Designing a minibinder for a malvid aminotransferase

The target is an aminotransferase class I/classII large domain-containing protein from malvids, possibly a single domain of it: MKGIEYKTNVSRNSNMSKLQAGYLFPEAMHKVVGFYKENTNIIIDTFTSLGYDVYGGKNAPYVWVHFPNQSSWDVFAEILEKTHVVTTPGSGFGPGGEGFVRVSAFGHRENILEACRRFKQLYK

The starting binder is: MTDEEFARRMAKYIIKKYKKMMANPKLRNEMEPGLSPIEFKDGKLILDLTKDGKTKRFIFPVN

Predicted starting complex, target first:
Amino acid sequence: MKGIEYKTNVSRNSNMSKLQAGYLFPEAMHKVVGFYKENTNIIIDTFTSLGYDVYGGKNAPYVWVHFPNQSSWDVFAEILEKTHVVTTPGSGFGPGGEGFVRVSAFGHRENILEACRRFKQLYK
Amino acid sequence: MTDEEFARRMAKYIIKKYKKMMANPKLRNEMEPGLSPIEFKDGKLILDLTKDGKTKRFIFPVN
């Protein structure tokens, strides 16, 4: 057993980090989307250049990538093992998310660029 | 699957990989190109799961 699991439920207002401030304040949300827009575009361009269908990235800095004929968990595990990048398995969002992973554009530009270099290497 | 069960399953994969990387000097600095809101701090994995504009924070001991 890896020890005690600790869970915190976060309401919209009570545990919002600075990264989440955009959800509560429309002006700040506009800045959050704009600030991460280039990161989002880099991720979208990477996966479209590799031939994958991508969705999202317009109202939040998250990109959804469809992996046909693969489970979301299998893709999550492969990306983690081969690139050391943590994604989110789409199956955690209901049956419609199966076969997808969600890629976050939150982060420093240099980390996004390196992650995308690794994605290109993995799926070339 | 509940959000907690989902986060715990993710954490098992992430912690397993993290331990392998920490055991290998060549890999110790390579976890950082993560595109996900996770952090390793004080022997714990902090994992934030955002769904429908709502964020839940889960904390798992690494050992």
């Amino acid at each position: 057993m890896k020890g005690i699991e600790y869970k915190t439920n976060v309401s919209r207002n009570s545990n919002m980090s600075k990264l989440q401030a955009g959800y509560l304040f429309p002006e700040a949300m506009h800045k959050v989307v704009g600030f991460y827009k280039e990161n989002t575009n880099i991720i979208i361009d990477t996966f479209t250049s590799l031939g994958y269908d991508v969705y999202g990235g317009k109202n939040a800095p998250y990109v959804w990538v469809h992996f046909p004929n693969q489970s979301s968990w299998d893709v999550f595990a492969e990306i983690l093992e081969k690139t050391h990048v943590v994604t989110t398995p789409g199956s955690g969002f209901g049956p419609g998310g199966e076969g997808f992973v969600r890629v976050s554009a939150f982060g420093h530009r240099e980390n996004i660029l390196e992650a995308c270099r690794r994605f290109k290497q993995l799926y070339k | 699957m509940t959000d907690e069960e989902f986060a715990r399953r993710m954490a098992k994969y992430i912690i397993k990989k993290y331990k392998k990387m920490m055991a290998n000097p060549k890999l110790r600095n390579e976890m950082e190109p993560g595109l996900s809101p996770i952090e390793f701090k004080d022997g714990k994995l902090i994992l934030d799961l955002t769904k429908d504009g709502k964020t839940k924070r889960f904390i798992f001991p690494v050992n």

All structures and outcomes here are computed, with binding predicted from a model's scoring of the interface.

1. Our first mutant is F6L+K17V+E30R+E32L, and predicted affinity rises. In a shifted pose, binder L32 lies against target N111, E114, A115 and R118, where glutamate only grazed N111. That added burial plausibly outweighs the costs: L6 loses target T88, V17 gives up a salt bridge to target E81, and R30 sits near the target's like-charged R117 and R118. All four mutations enter the incumbent.

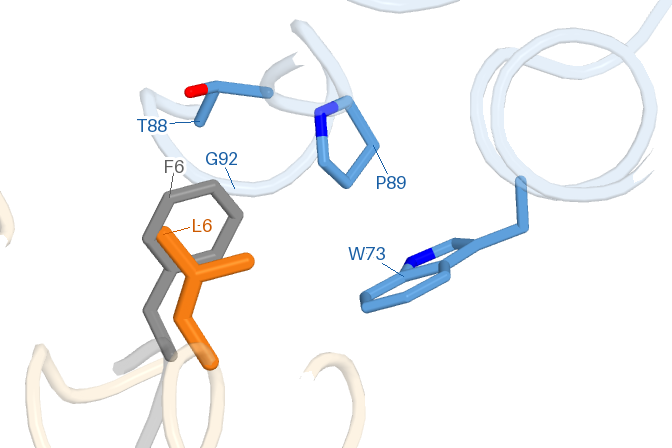
F6L beside target W73, T88, P89 and G92, with the old side chain gray, the new one orange and target residues blue. The close-ups each come from a single predicted structure, whose polar contacts are dashed; the text counts only contacts that most of the models share.

2. R8K+R30E+P33I+D48E leaves predicted binding about level. E30 and E48 form salt bridges with target R118 and R12, and I33 makes backbone hydrogen bonds with target H84 and V86. However, binder L32 leaves its helical patch as I33 moves in, so gains and losses may cancel. The incumbent stays.

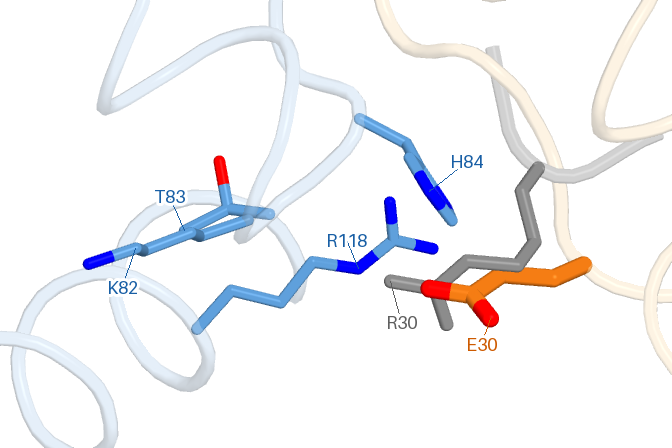
R30E with target K82, T83, H84 and R118.

3. With R9Y+L32A+L35F+R57I, the modelled interface deteriorates sharply. A32 loses leucine's patch, F35 loses target V85 and I112, and I57 no longer pairs with the backbone of target Y6. Binder M10 and Y13 also leave target W73. With so many losses, we cannot blame one mutation.

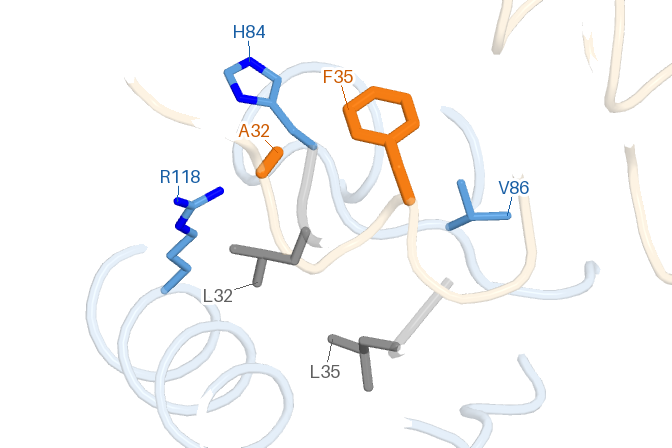
L35F and L32A near target H84, V86 and R118, the old binder laid onto the new pose.

4. R30Q+K54L+R57Y+F58H is predicted to bind more weakly. Q30 keeps arginine's hydrogen bonds, so the likelier trouble is in the binder's third strand: Y57 loses backbone pairing with target Y6, and H58 loses contact with target E5.

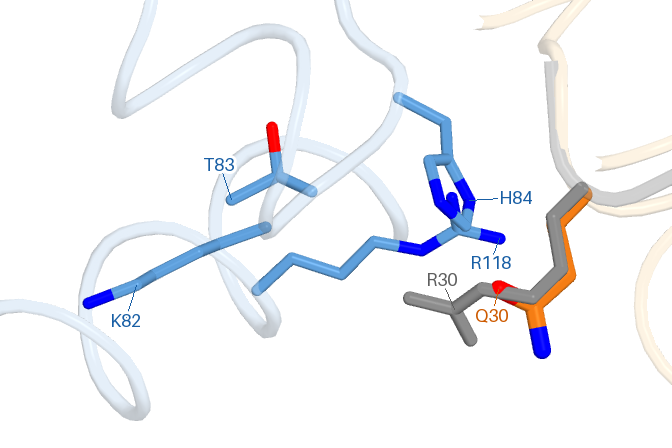
R30Q with target K82, T83, H84 and R118.

5. R9L+K20Y+L32F+F60N is far inferior by the score. The model finds no reliable binding mode, so there are no new contacts to read. In the incumbent, R9 rests on target W73, L32 on the helix bearing R118, and F60 on the target's N-terminus. Any of these could matter.

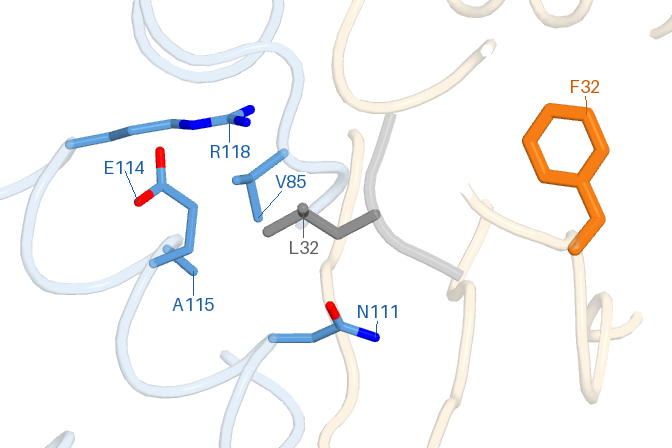
L32F near target V85, N111, E114, A115 and R118, the mutant laid onto the earlier pose.

6. V17K+M31F makes little predicted difference. K17, on the binder's helix, restores the salt bridge to target E81, and F31 settles against target H84. An exposed ion pair competes with water, which may explain why it brings no evident gain. We keep the incumbent.

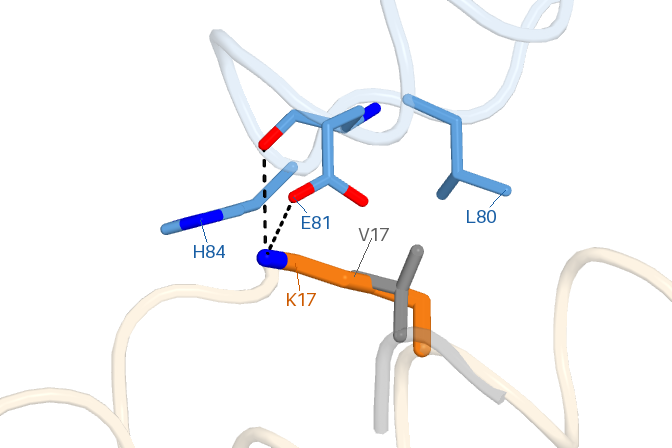
V17K with target L80, E81 and H84.

7. For L6V+S36N+P37K+D48H, predicted affinity falls steeply. The complex cannot be placed with confidence, leaving the cause open. Binder S36 and P37 both contacted target V86, so a disturbed loop is one possibility.

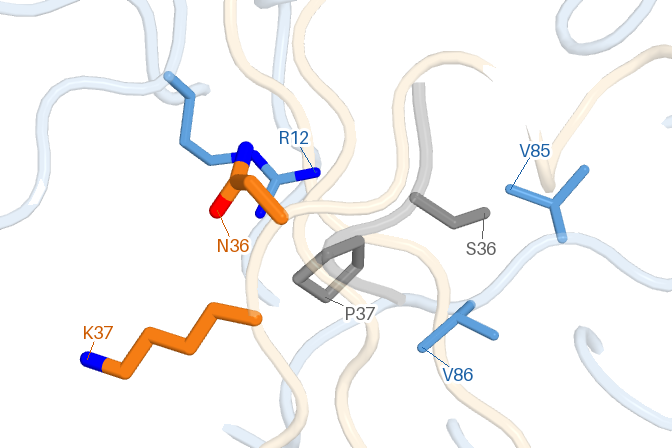
S36N and P37K near target R12, V85 and V86, the mutant laid onto the earlier pose.

8. L6V+D48T+K51R+K56L is predicted to weaken binding. R51 preserves lysine's contacts with target G92 and F93, while positions 48 and 56 contribute little before or after. The shorter V6 no longer reaches target P89, suggesting that valine underfills this site.

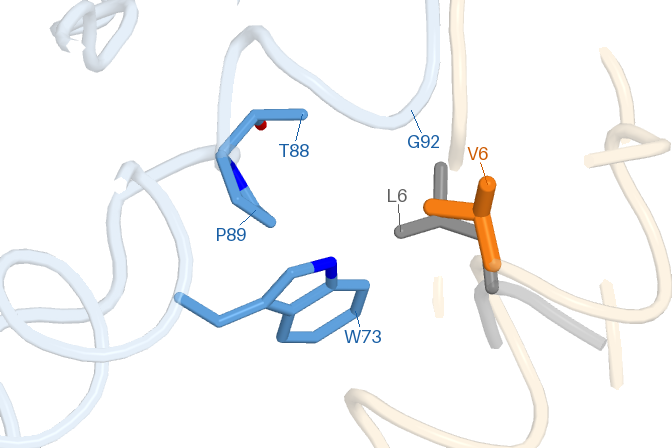
L6V with target W73, T88, P89 and G92.

9. Next comes L6F+V17K+R30E+P37K, and the modelled interface deteriorates greatly. The binder docks differently: F6 moves from target W73 to the patch around A115, and K17 and K37 have no lasting partners. Three mutations merely restore starting residues, which casts suspicion on P37K, although it is never tested alone.

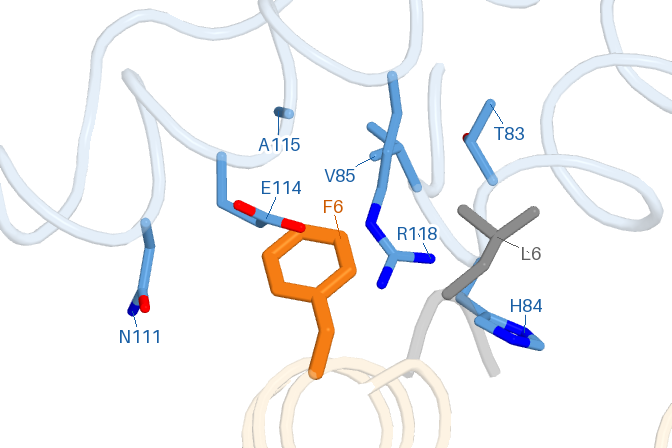
L6F near target V85, N111, E114, A115 and R118, the old binder laid onto the new pose.

10. R9V+I14M+V17K+I59Q is predicted to bind much more weakly. V9 and M14 keep their partners, target W73 and V86, and K17 bridges to target E81. But the pose shifts, and Q59 loses backbone pairing with target I4. Isoleucine favors strands, so replacing it may loosen this edge.

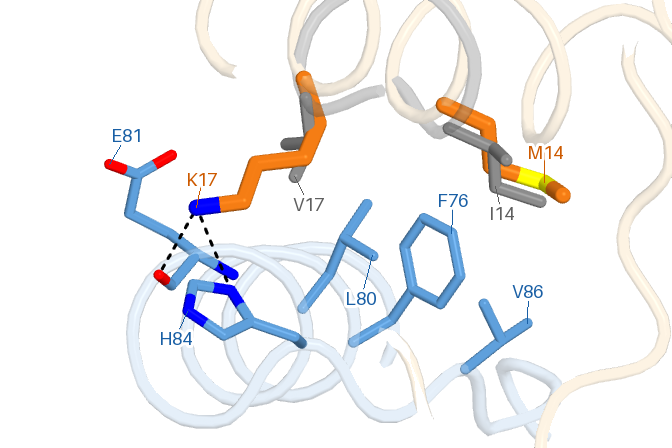
V17K and I14M with target F76, L80, E81, H84 and V86.

11. Predicted affinity falls with V17Y+R30E+S36E+I59S. Y17 gains a hydrogen bond to target H84, and E36 a salt bridge to target R102. Against that, position 36 loses its hydrogen bond to the target's V86 backbone, and S59 loses its strand pairing. The new polar contacts apparently fail to compensate.

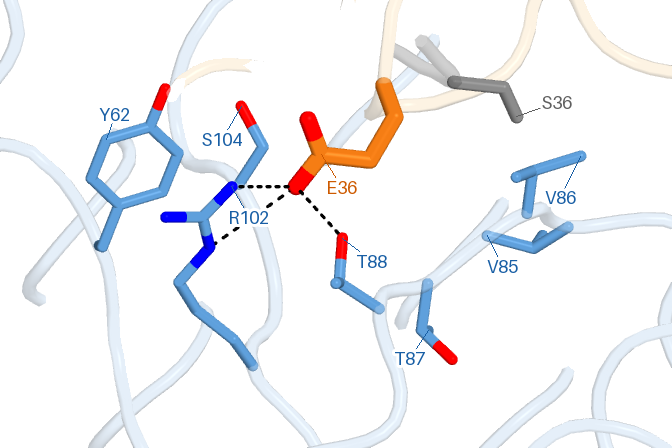
S36E with target V86, T87, T88, R102 and S104.

12. M10W+S36Y is inferior by the score. Flexible M10 fitted among target W73, F76, T88 and P89. Tryptophan reaches target V86 and T87 but loses W73 and P89, and binder L6 loses P89 too. The ring may be too bulky here, though Y36 also forfeits serine's hydrogen bond.

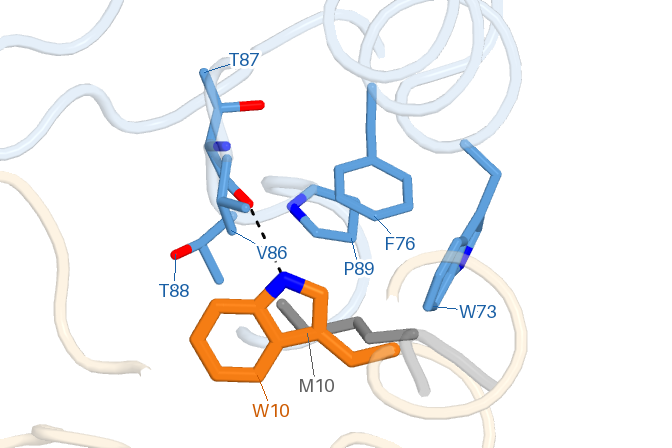
M10W with target W73, F76, V86, T87, T88 and P89.

13. Under D48E+F60M, the modelled interface deteriorates. E48 only brushes target N9, M60 trades target M1, K2 and G3 for I4, and binder P33 loses its backbone hydrogen bond to target N111. These modest changes offer no clear explanation.

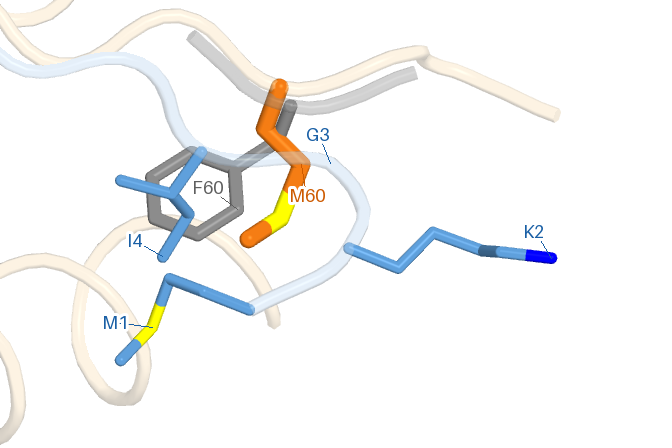
F60M with target M1, K2, G3 and I4.

14. I15H+G34A is predicted to weaken binding greatly. H15 loses isoleucine's contact with target M1, and A34 meets target N111. The pose shifts, parting binder T50 from target Y62. Glycine may allow a loop shape that alanine resists, but either mutation could be responsible.

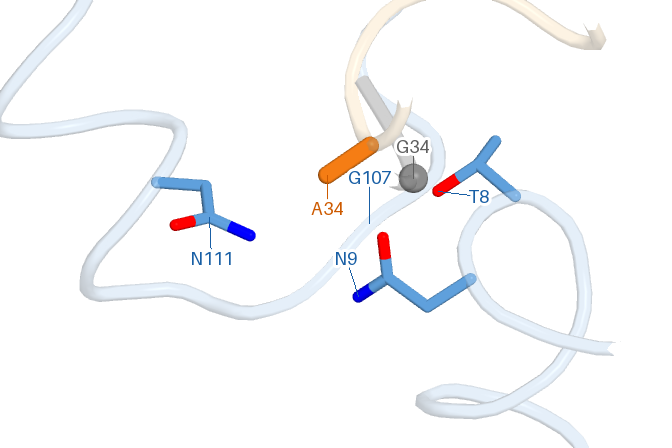
G34A with target T8, N9, G107 and N111.

15. With P33I+S36P, the modelled interface improves. Unlike proline, I33 has a backbone NH to donate, and it hydrogen-bonds with the backbone of target H84 and V86 while its side chain covers target E114, A115 and R118. P36 gives up serine's bond to target V86 and leans on T87, and binder L32 yields its patch. Since P33I brought no net gain in mutant 2, P36 may help by stiffening the loop, though that mutant carried other changes. This becomes the incumbent.

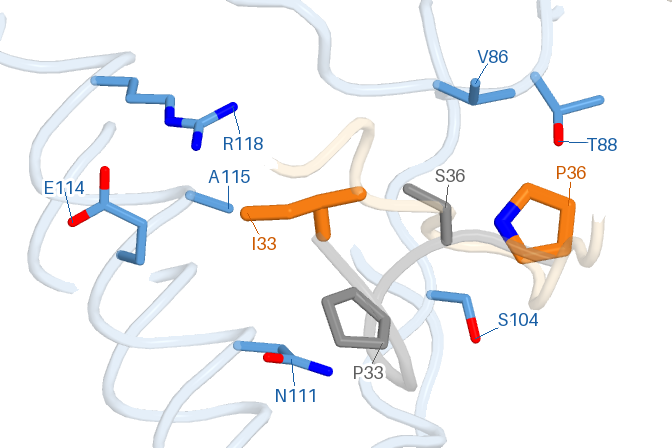
P33I and S36P near target V86, T88, E114, A115 and R118, the old binder laid onto the new pose.

16. L6F+R8E+Y13L+E39R is roughly even with the incumbent by the score. F6 regains target T88, L13 keeps target F76 but loses W73 and A77, and E8 switches from target M1 to I4. R39 finds no steady partner. The helix seems to tolerate these trades, and none is kept.

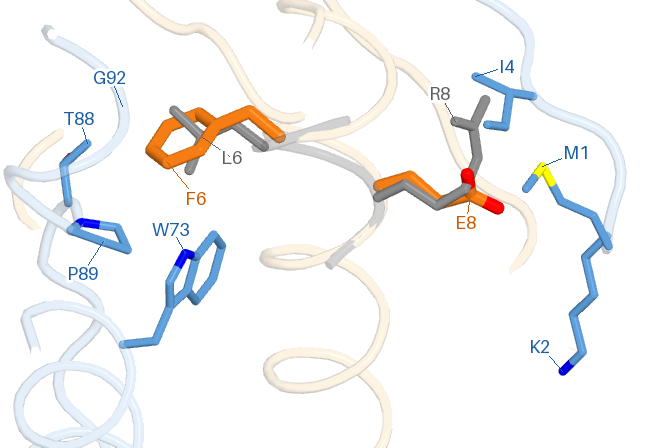
L6F and R8E with target M1, I4, W73, T88, P89 and G92.

17. For E4L+F60Y, predicted affinity holds steady. Binder position 4 has no lasting contact either way, and Y60 loses phenylalanine's contacts with target M1 and G3, suggesting that these are dispensable. The incumbent stands.

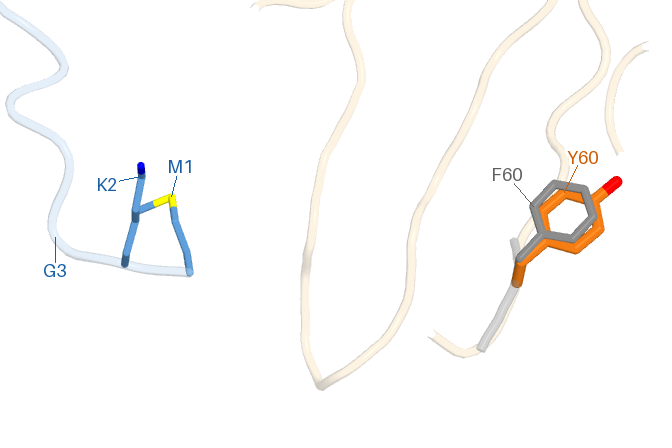
F60Y with target M1, K2 and G3.

The best design overall is mutant 15, carrying F6L+K17V+E30R+E32L+P33I+S36P. It has a confidently modelled interface and is predicted to bind more tightly than the start: MTDEELARRMAKYIIKVYKKMMANPKLRNRMLIGLPPIEFKDGKLILDLTKDGKTKRFIFPVN

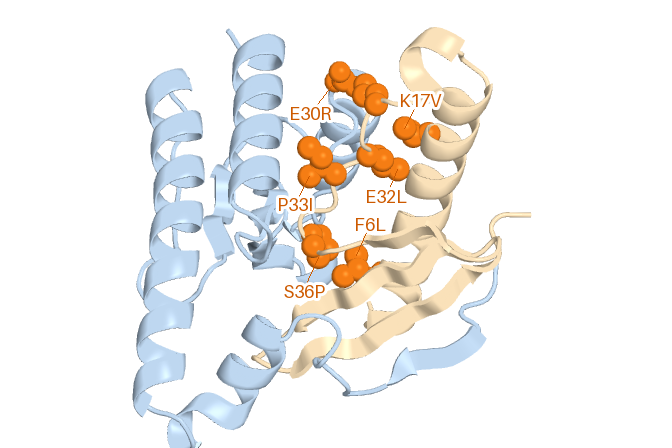
The final complex, target pale blue and binder pale orange, with side chains that differ from the start as orange spheres.

So what does this target want? Mutations always came in groups, so the lessons are inferences. The predictions favor a binder helix that covers target W73, F76 and P89, with leucine or phenylalanine at 6 and methionine at 10. Binder I14 and V17 extend this nonpolar face to target V86 and L80, and a salt bridge to E81 appears optional.

In the binder's loop, they favor isoleucine at 33 against target A115 and R118, glycine at 34, leucine at 35 against target V85 and I112, and proline at 36 and 37. In the final model, I33 and L35 also bond to the target's backbone at H84, V86 and S104. Binder R57 and I59 pair with the target's N-terminal strand, now at K7 and E5, and every mutant that replaced either fared worse.

The predictions argue against valine at binder position 6, large rings at 10 and 35, lysine at 37 and polar residues at 59. Above all, they favor snug nonpolar contact and intact backbone pairing over extra salt bridges.